Mutating a minibinder against a bacterial aldolase

The target was 2-dehydro-3-deoxyphosphooctonate aldolase from Flavobacteriaceae.

Target sequence: MNPAENYIWEACEPYRGIMVQLQLLIHREIPSAELRFKYRLPFYYVDNRPFCYMNQSRDYVDLGFARAAHLTRHLDKMESKGRKHMRSLRYRSAEEIDAAILSDVLREAYSVRFRPLRKKG

Starting binder sequence: MTLEEVEKKQKEIFKIVVAIEDSDDKHTELVKKLYEIVEKIIPIVEKMLDEIEEKMKKENTEERKEEHFKIVGAMISSMVIRLRLMELLEQ

Modelled complex:
Amino acid sequence: MNPAENYIWEACEPYRGIMVQLQLLIHREIPSAELRFKYRLPFYYVDNRPFCYMNQSRDYVDLGFARAAHLTRHLDKMESKGRKHMRSLRYRSAEEIDAAILSDVLREAYSVRFRPLRKKG
Amino acid sequence: MTLEEVEKKQKEIFKIVVAIEDSDDKHTELVKKLYEIVEKIIPIVEKMLDEIEEKMKKENTEERKEEHFKIVGAMISSMVIRLRLMELLEQ
């Protein structure tokens, strides 16, 4: 079992269920996404570029986006913690995963995958 | 190195990275030096994770849970900085 899958399967519920559901939805939306293990986290790469990662924290799972600075859709649903360049969708249960919102965010993140990680402004 | 020292150094590095990104000059040699520093910080943070996880296996106190989350935060900061530096090197 690769280390990213091990990370997911060793998590307690509800966090394992959240991460498994995110895996399924990411694969459906972006079949070419490659799951690696970087920075001790499950980390998706698309076109050999960092794309998104999963972090199981105290009370939630974060799905963070490397190019979050370029995202414009559903910003009111995302966490930033004062870091404008790292935004995430945060889930406390699998029921909180809105597949339509996630699909929109994933598609936008894919569309900007070749842009620089920061947005000049 | 302590976690506090790691966090302070990461804040300093990130400010420099942002300044380089906002400038018209690539500052390639400085970027390379910063990248080397972050590459040395990462294994230090990984060791901190190993140590706190071992302590949590013995007794998972609220204090240890909080320390663990702070160390994970430092790992995420290392990731952010490293990715931005790699991108600057690829320009």

Every structure and every effect on binding came from a computer prediction, and none was measured.

1. The first trial changed binder glutamate 46, on helix 2, to serine. The starting design had no reliable placement on the target, so the glutamate's contacts were unknown. With this mutation, the binder was expected to bind more tightly. Ser46 formed hydrogen bonds with target Arg40, one involving backbone, suggesting that a small polar residue let the arginine settle close. This variant became the current lead.

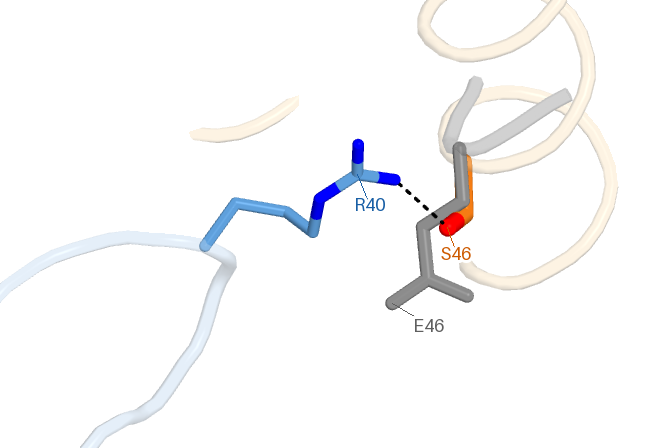
Glutamate 46 to serine beside target Arg40, with the old side chain gray, the new one orange and the target blue. In every panel, a dashed line is a polar contact in that particular model; some don't hold up in repeat predictions, and the text doesn't count them.

2. Next, aspartate 50 went to tryptophan and methionine 75 to phenylalanine. Asp50 had formed a salt bridge with target Arg40, while Met75 lay against target Tyr39. According to the prediction, this variant bound far worse than the current lead. No dependable complex emerged. The lost charge, the rigid rings or both may have been responsible.

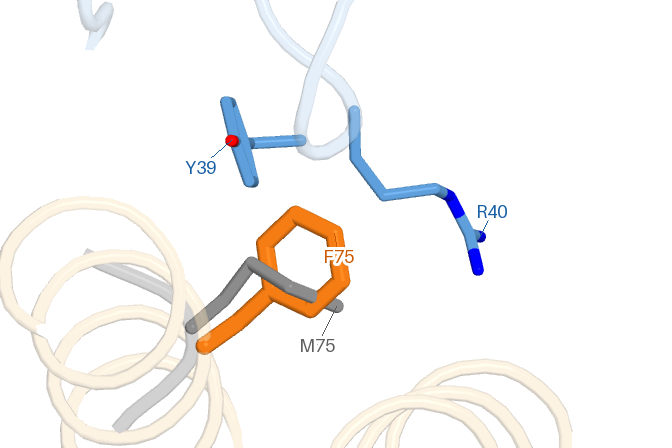
Methionine 75 to phenylalanine, overlaid on the earlier pose, with target Tyr39 and Arg40.

3. This trial changed serine 23 to glutamate and isoleucine 42 to valine. The loop serine had grazed target Lys120, and the helix 2 isoleucine had grazed target Tyr39. Adding these mutations was predicted to weaken binding. The binder's placement became uncertain, which such faint contacts did not readily explain.

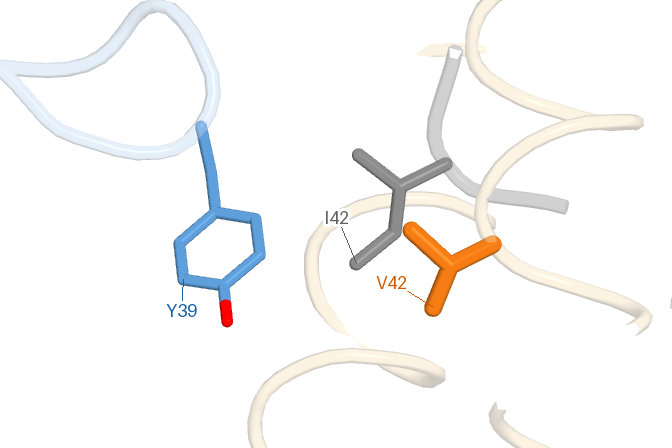
Isoleucine 42 to valine, with target Tyr39.

4. Glutamate 21 went to lysine and isoleucine 76 to methionine. On helix 1, Glu21 had rested against target Arg118 and made a backbone hydrogen bond to Lys120; on helix 3, Ile76 had met target Leu41. Predicted engagement of the target waned sharply, leaving no clear binding position. Lysine may have been repelled by its positive neighbors, or flexible methionine may have fitted less snugly than branched isoleucine.

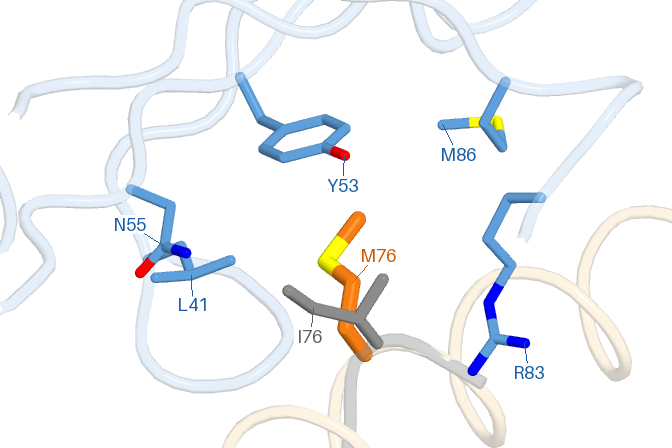
Isoleucine 76 to methionine, overlaid on the earlier pose, with target Leu41, Tyr53, Asn55, Arg83 and Met86.

5. Aspartate 22 went to tyrosine and glutamate 87 to valine. Asp22 had brushed target Lys120. Glu87, on helix 3, had leaned on target Pro116 and Leu117 and hydrogen-bonded to the leucine's backbone. The mutations severely compromised predicted affinity, and no contacts could be assigned. Valine's side chain cannot accept a hydrogen bond, a plausible cost, though the tyrosine may also have contributed.

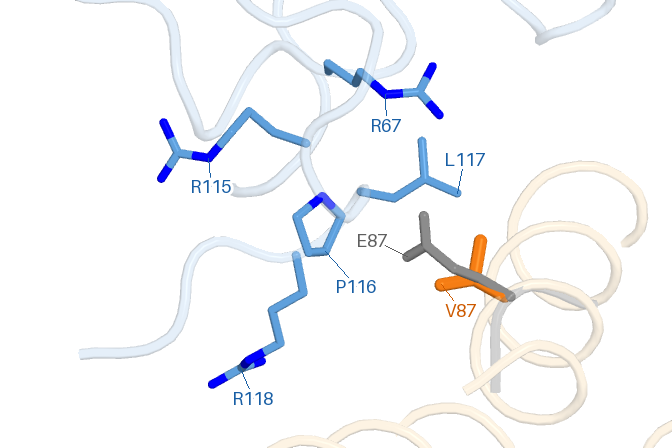
Glutamate 87 to valine, overlaid on the earlier pose, with target Arg67 and Arg115 through Arg118.

6. Phenylalanine 14 went to alanine and serine 77 to aspartate. Phe14 had pressed against target His85, whereas Ser77 had no consistent target partner. When both were introduced, the modelled complex was much weaker and its arrangement uncertain. Removing the ring probably sacrificed packing, and the new charge might have disturbed helix 3.

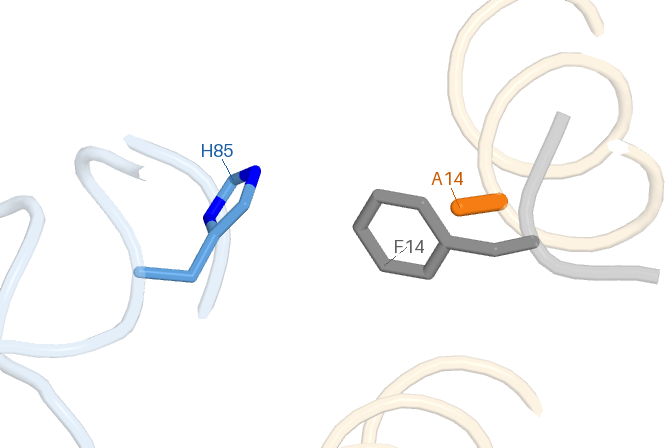
Phenylalanine 14 to alanine, with target His85.

7. This trial changed methionine 79 to glutamate and valine 80 to phenylalanine. Met79 had nestled among target Tyr39, Phe43 and Tyr53, while Val80 skimmed target His85 and Met86. With these mutations, the binder was expected to bind less tightly. It no longer docked convincingly, perhaps because a carboxylate was costly to bury among aromatic rings, or because phenylalanine crowded its neighbors.

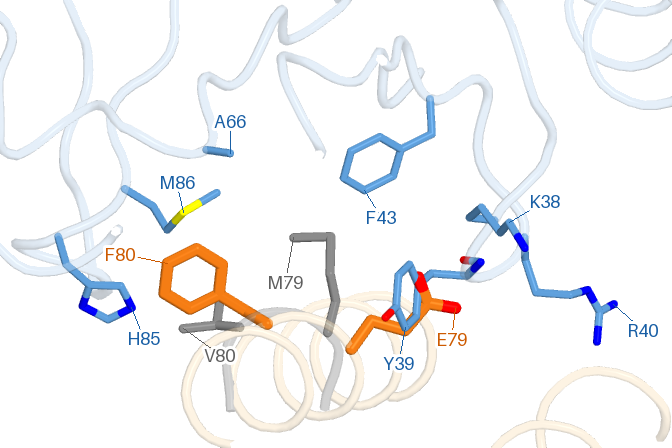
Methionine 79 to glutamate and valine 80 to phenylalanine, overlaid on the earlier pose, with target residues including Tyr39, Phe43, His85 and Met86.

8. Glutamate 87, the partner of target Pro116 and Leu117, went to glutamine on its own. According to the prediction, this variant bound far worse than the current lead, with no trustworthy placement. Glutamine is similar in size and can still hydrogen-bond, so the negative charge probably mattered in this arginine-rich part of the target.

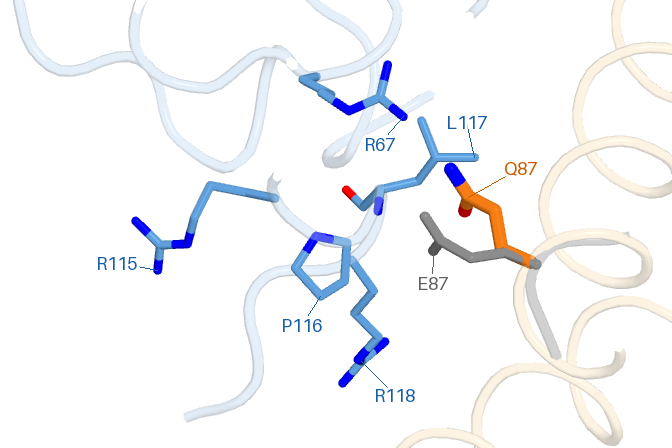
Glutamate 87 to glutamine, overlaid on the earlier pose, with target Arg67 and Arg115 through Arg118.

9. Aspartate 22 went to serine and glutamate 66 to lysine. Asp22 had only just reached target Lys120, while Glu66 had formed a salt bridge with target Arg58. Adding this pair was predicted to make binding much weaker. The interface was left undefined. Turning attraction to Arg58 into repulsion seemed the likelier cause, although neither mutation was tried alone.

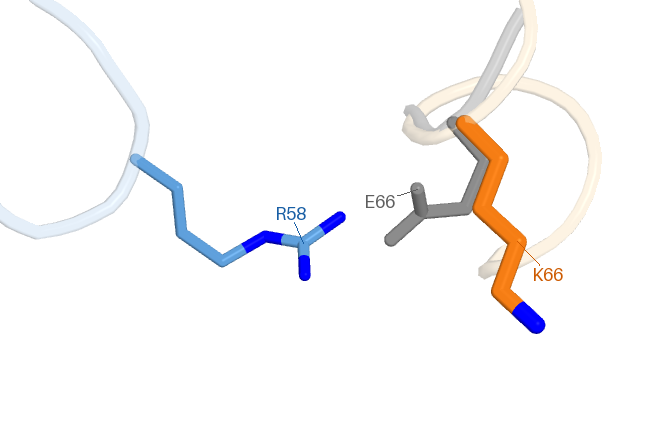
Glutamate 66 to lysine, overlaid on the earlier pose, with target Arg58.

10. Glutamate 21 went to aspartate and glutamate 62 to leucine. Glu21 had contacted target Arg118 and Lys120; Glu62 had no lasting target contact. Computed engagement of the target fell steeply, and the binder found no settled position. Aspartate kept the charge, so reach may have mattered at position 21, though an indirect effect of the leucine remained possible.

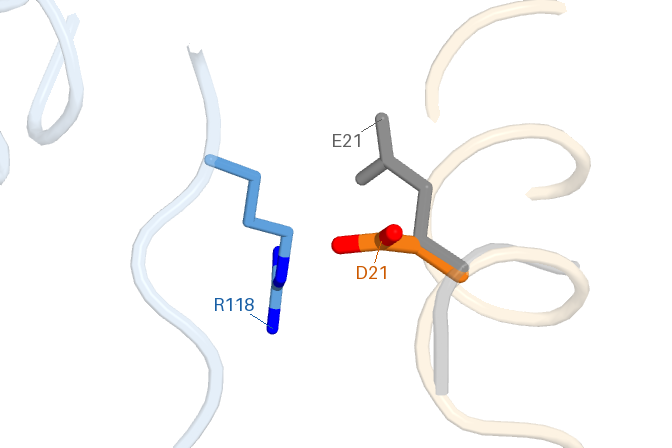
Glutamate 21 to aspartate, overlaid on the earlier pose, with target Arg118.

11. Serine 23 went to aspartate and leucine 83 to tyrosine. Ser23 had lightly touched target Lys120, and Leu83 had sat against target Pro50. The mutations compromised predicted affinity, and the new contacts could not be read reliably. Tyrosine may have been too bulky, or an acid at position 23, also present in trial 3, may have been unfavorable.

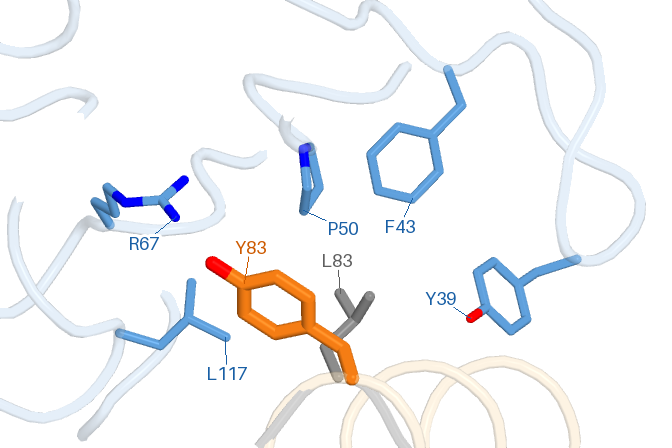
Leucine 83 to tyrosine, overlaid on the earlier pose, with target Tyr39, Phe43, Pro50, Arg67 and Leu117.

12. In the current lead, still carrying only the first mutation, glutamate 53 went to lysine and glutamate 87 to aspartate. Glu53 had formed a salt bridge with target Arg40, and Glu87 had contacted target Pro116 and Leu117. When both were introduced, the predicted complex was far tighter, and the variant became the current lead. Asp87 kept the glutamate's contacts and added a salt bridge to target Arg67, while Lys53 grazed target Tyr7. Binder Leu83, Arg84 and Gln91 gained contacts with target Ala66, His85 and Arg118, respectively. Meanwhile, Glu21 lost its packing against target Arg118, and Ser46 its hydrogen bonds to target Arg40. The new bridge may have helped, but the credit could not be divided between the mutations.

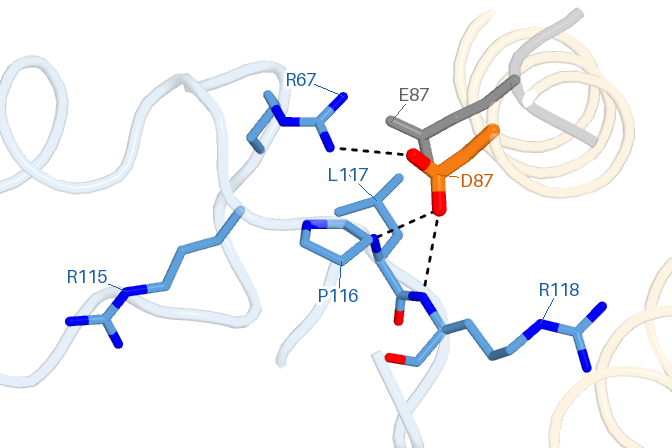
Glutamate 87 to aspartate, with target Arg67 and Arg115 through Arg118.

13. Methionine 79, seated among target Tyr39, Phe43 and Tyr53, went to leucine. With this mutation, the binder was expected to bind far less tightly. Leu79 reached the first two rings but missed Tyr53. Binder Ile76 picked up target Met86, and Asp87 lost target Pro116. Being hydrophobic was apparently insufficient; methionine's longer, unbranched chain probably let it span all three rings.

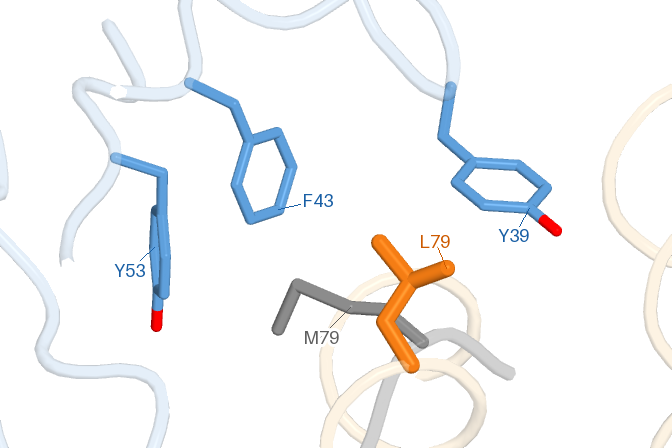
Methionine 79 to leucine, with target Tyr39, Phe43 and Tyr53.

14. Phenylalanine 69 went to histidine and aspartate 87 back to glutamate. Phe69 had lain against target Arg58, and Asp87 had engaged target Arg67, Pro116 and Leu117. According to the prediction, this variant bound far better than the current lead, which it replaced. His69 preserved the packing and added hydrogen bonds to target Ser57 and Arg58, while Glu87 retained the aspartate's interactions. Binder Phe14 regained target His85, and Glu21 gained packing and a salt bridge with target Arg118. Binder Val80, Leu83 and Arg84 lost target Met86, Ala66 and His85, respectively. A polar ring plausibly suited the serine and arginine, although its contribution was not isolated.

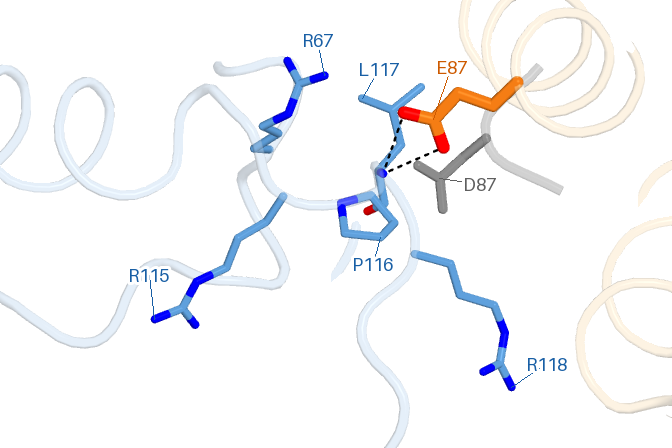
Aspartate 87 to glutamate, with target Arg67 and Arg115 through Arg118.

15. Valine 18 went to tyrosine and methionine 75 to tryptophan. Val18 had brushed target Arg118, and Met75 had rested on target Tyr39. Adding these mutations was predicted to weaken binding greatly, and no credible arrangement remained. As in trial 2, a ring at position 75 may have crowded Tyr39, but both trials included a second mutation.

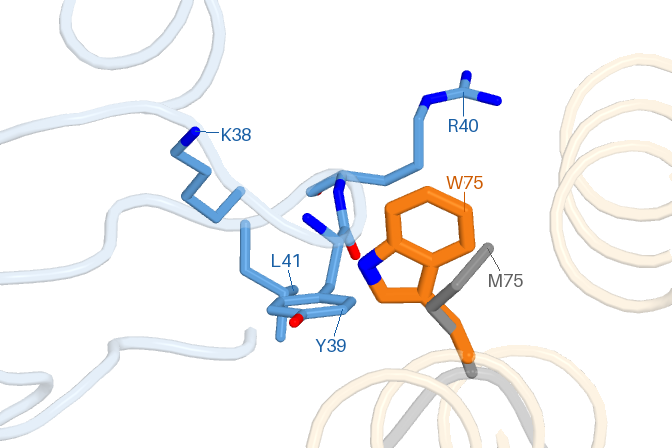
Methionine 75 to tryptophan, overlaid on the earlier pose, with target Lys38, Tyr39, Arg40 and Leu41.

16. Leucine 49 went to glutamate and methionine 75 to glutamine. Leu49 had lain along target Arg40, and Met75 against target Tyr39. Predicted engagement of the target waned drastically, leaving the binder's position unresolved. Although glutamate can pair with arginine, losing nonpolar packing at either site probably outweighed any such attraction.

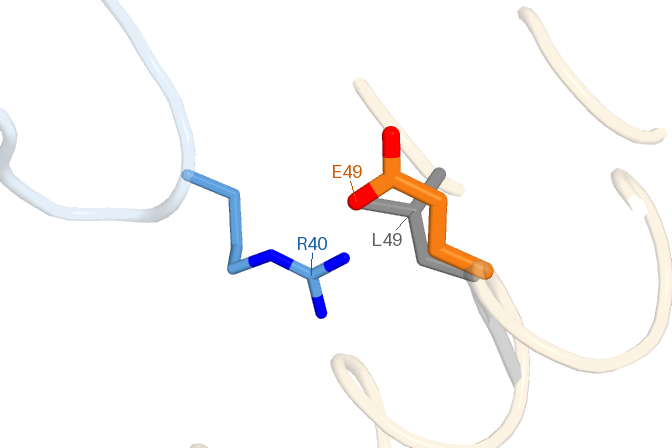
Leucine 49 to glutamate, overlaid on the earlier pose, with target Arg40.

The best design came from trial 14 and was predicted to bind far better than the start, with a confidently modelled interface. It carried glutamate 46 to serine, glutamate 53 to lysine and phenylalanine 69 to histidine.

Final binder sequence: MTLEEVEKKQKEIFKIVVAIEDSDDKHTELVKKLYEIVEKIIPIVSKMLDEIKEKMKKENTEERKEEHHKIVGAMISSMVIRLRLMELLEQ

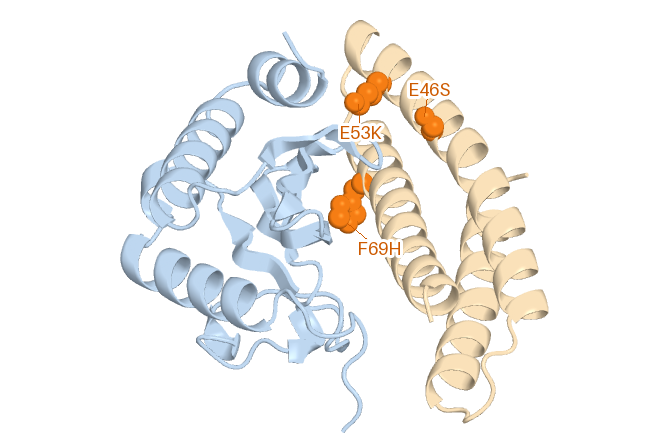
The final complex, with the target pale blue, the binder pale orange and side chains differing from the start as orange spheres.

The predictions favored a nonpolar center on binder helix 3: Met75 against target Tyr39, Ile76 against Leu41 and Asn55, Leu83 against Pro50, and especially a long, flexible Met79 among Tyr39, Phe43 and Tyr53.

Around that center, they favored binder acids facing target arginines: Glu21 and Asp22 at Arg118, Asp50 at Arg40, Glu66 at Arg58, and either acid at position 87 beside Arg67. Small, polar Ser46 and nonpolar Leu49 also met target Arg40, His69 hydrogen-bonded to target Ser57 and Arg58, and Phe14 offered a ring to target His85. Charge matching had exceptions, since binder Lys53 and Arg84 sat near target Arg40 and Arg118, respectively.

The clearest things to avoid, each tested alone, were glutamate at binder position 46, leucine at 79 and neutral glutamine at 87. Paired mutations argued more tentatively against aromatic or polar replacements for Met75, removing the Phe14 ring, and reversing the charge of Glu21 or Glu66.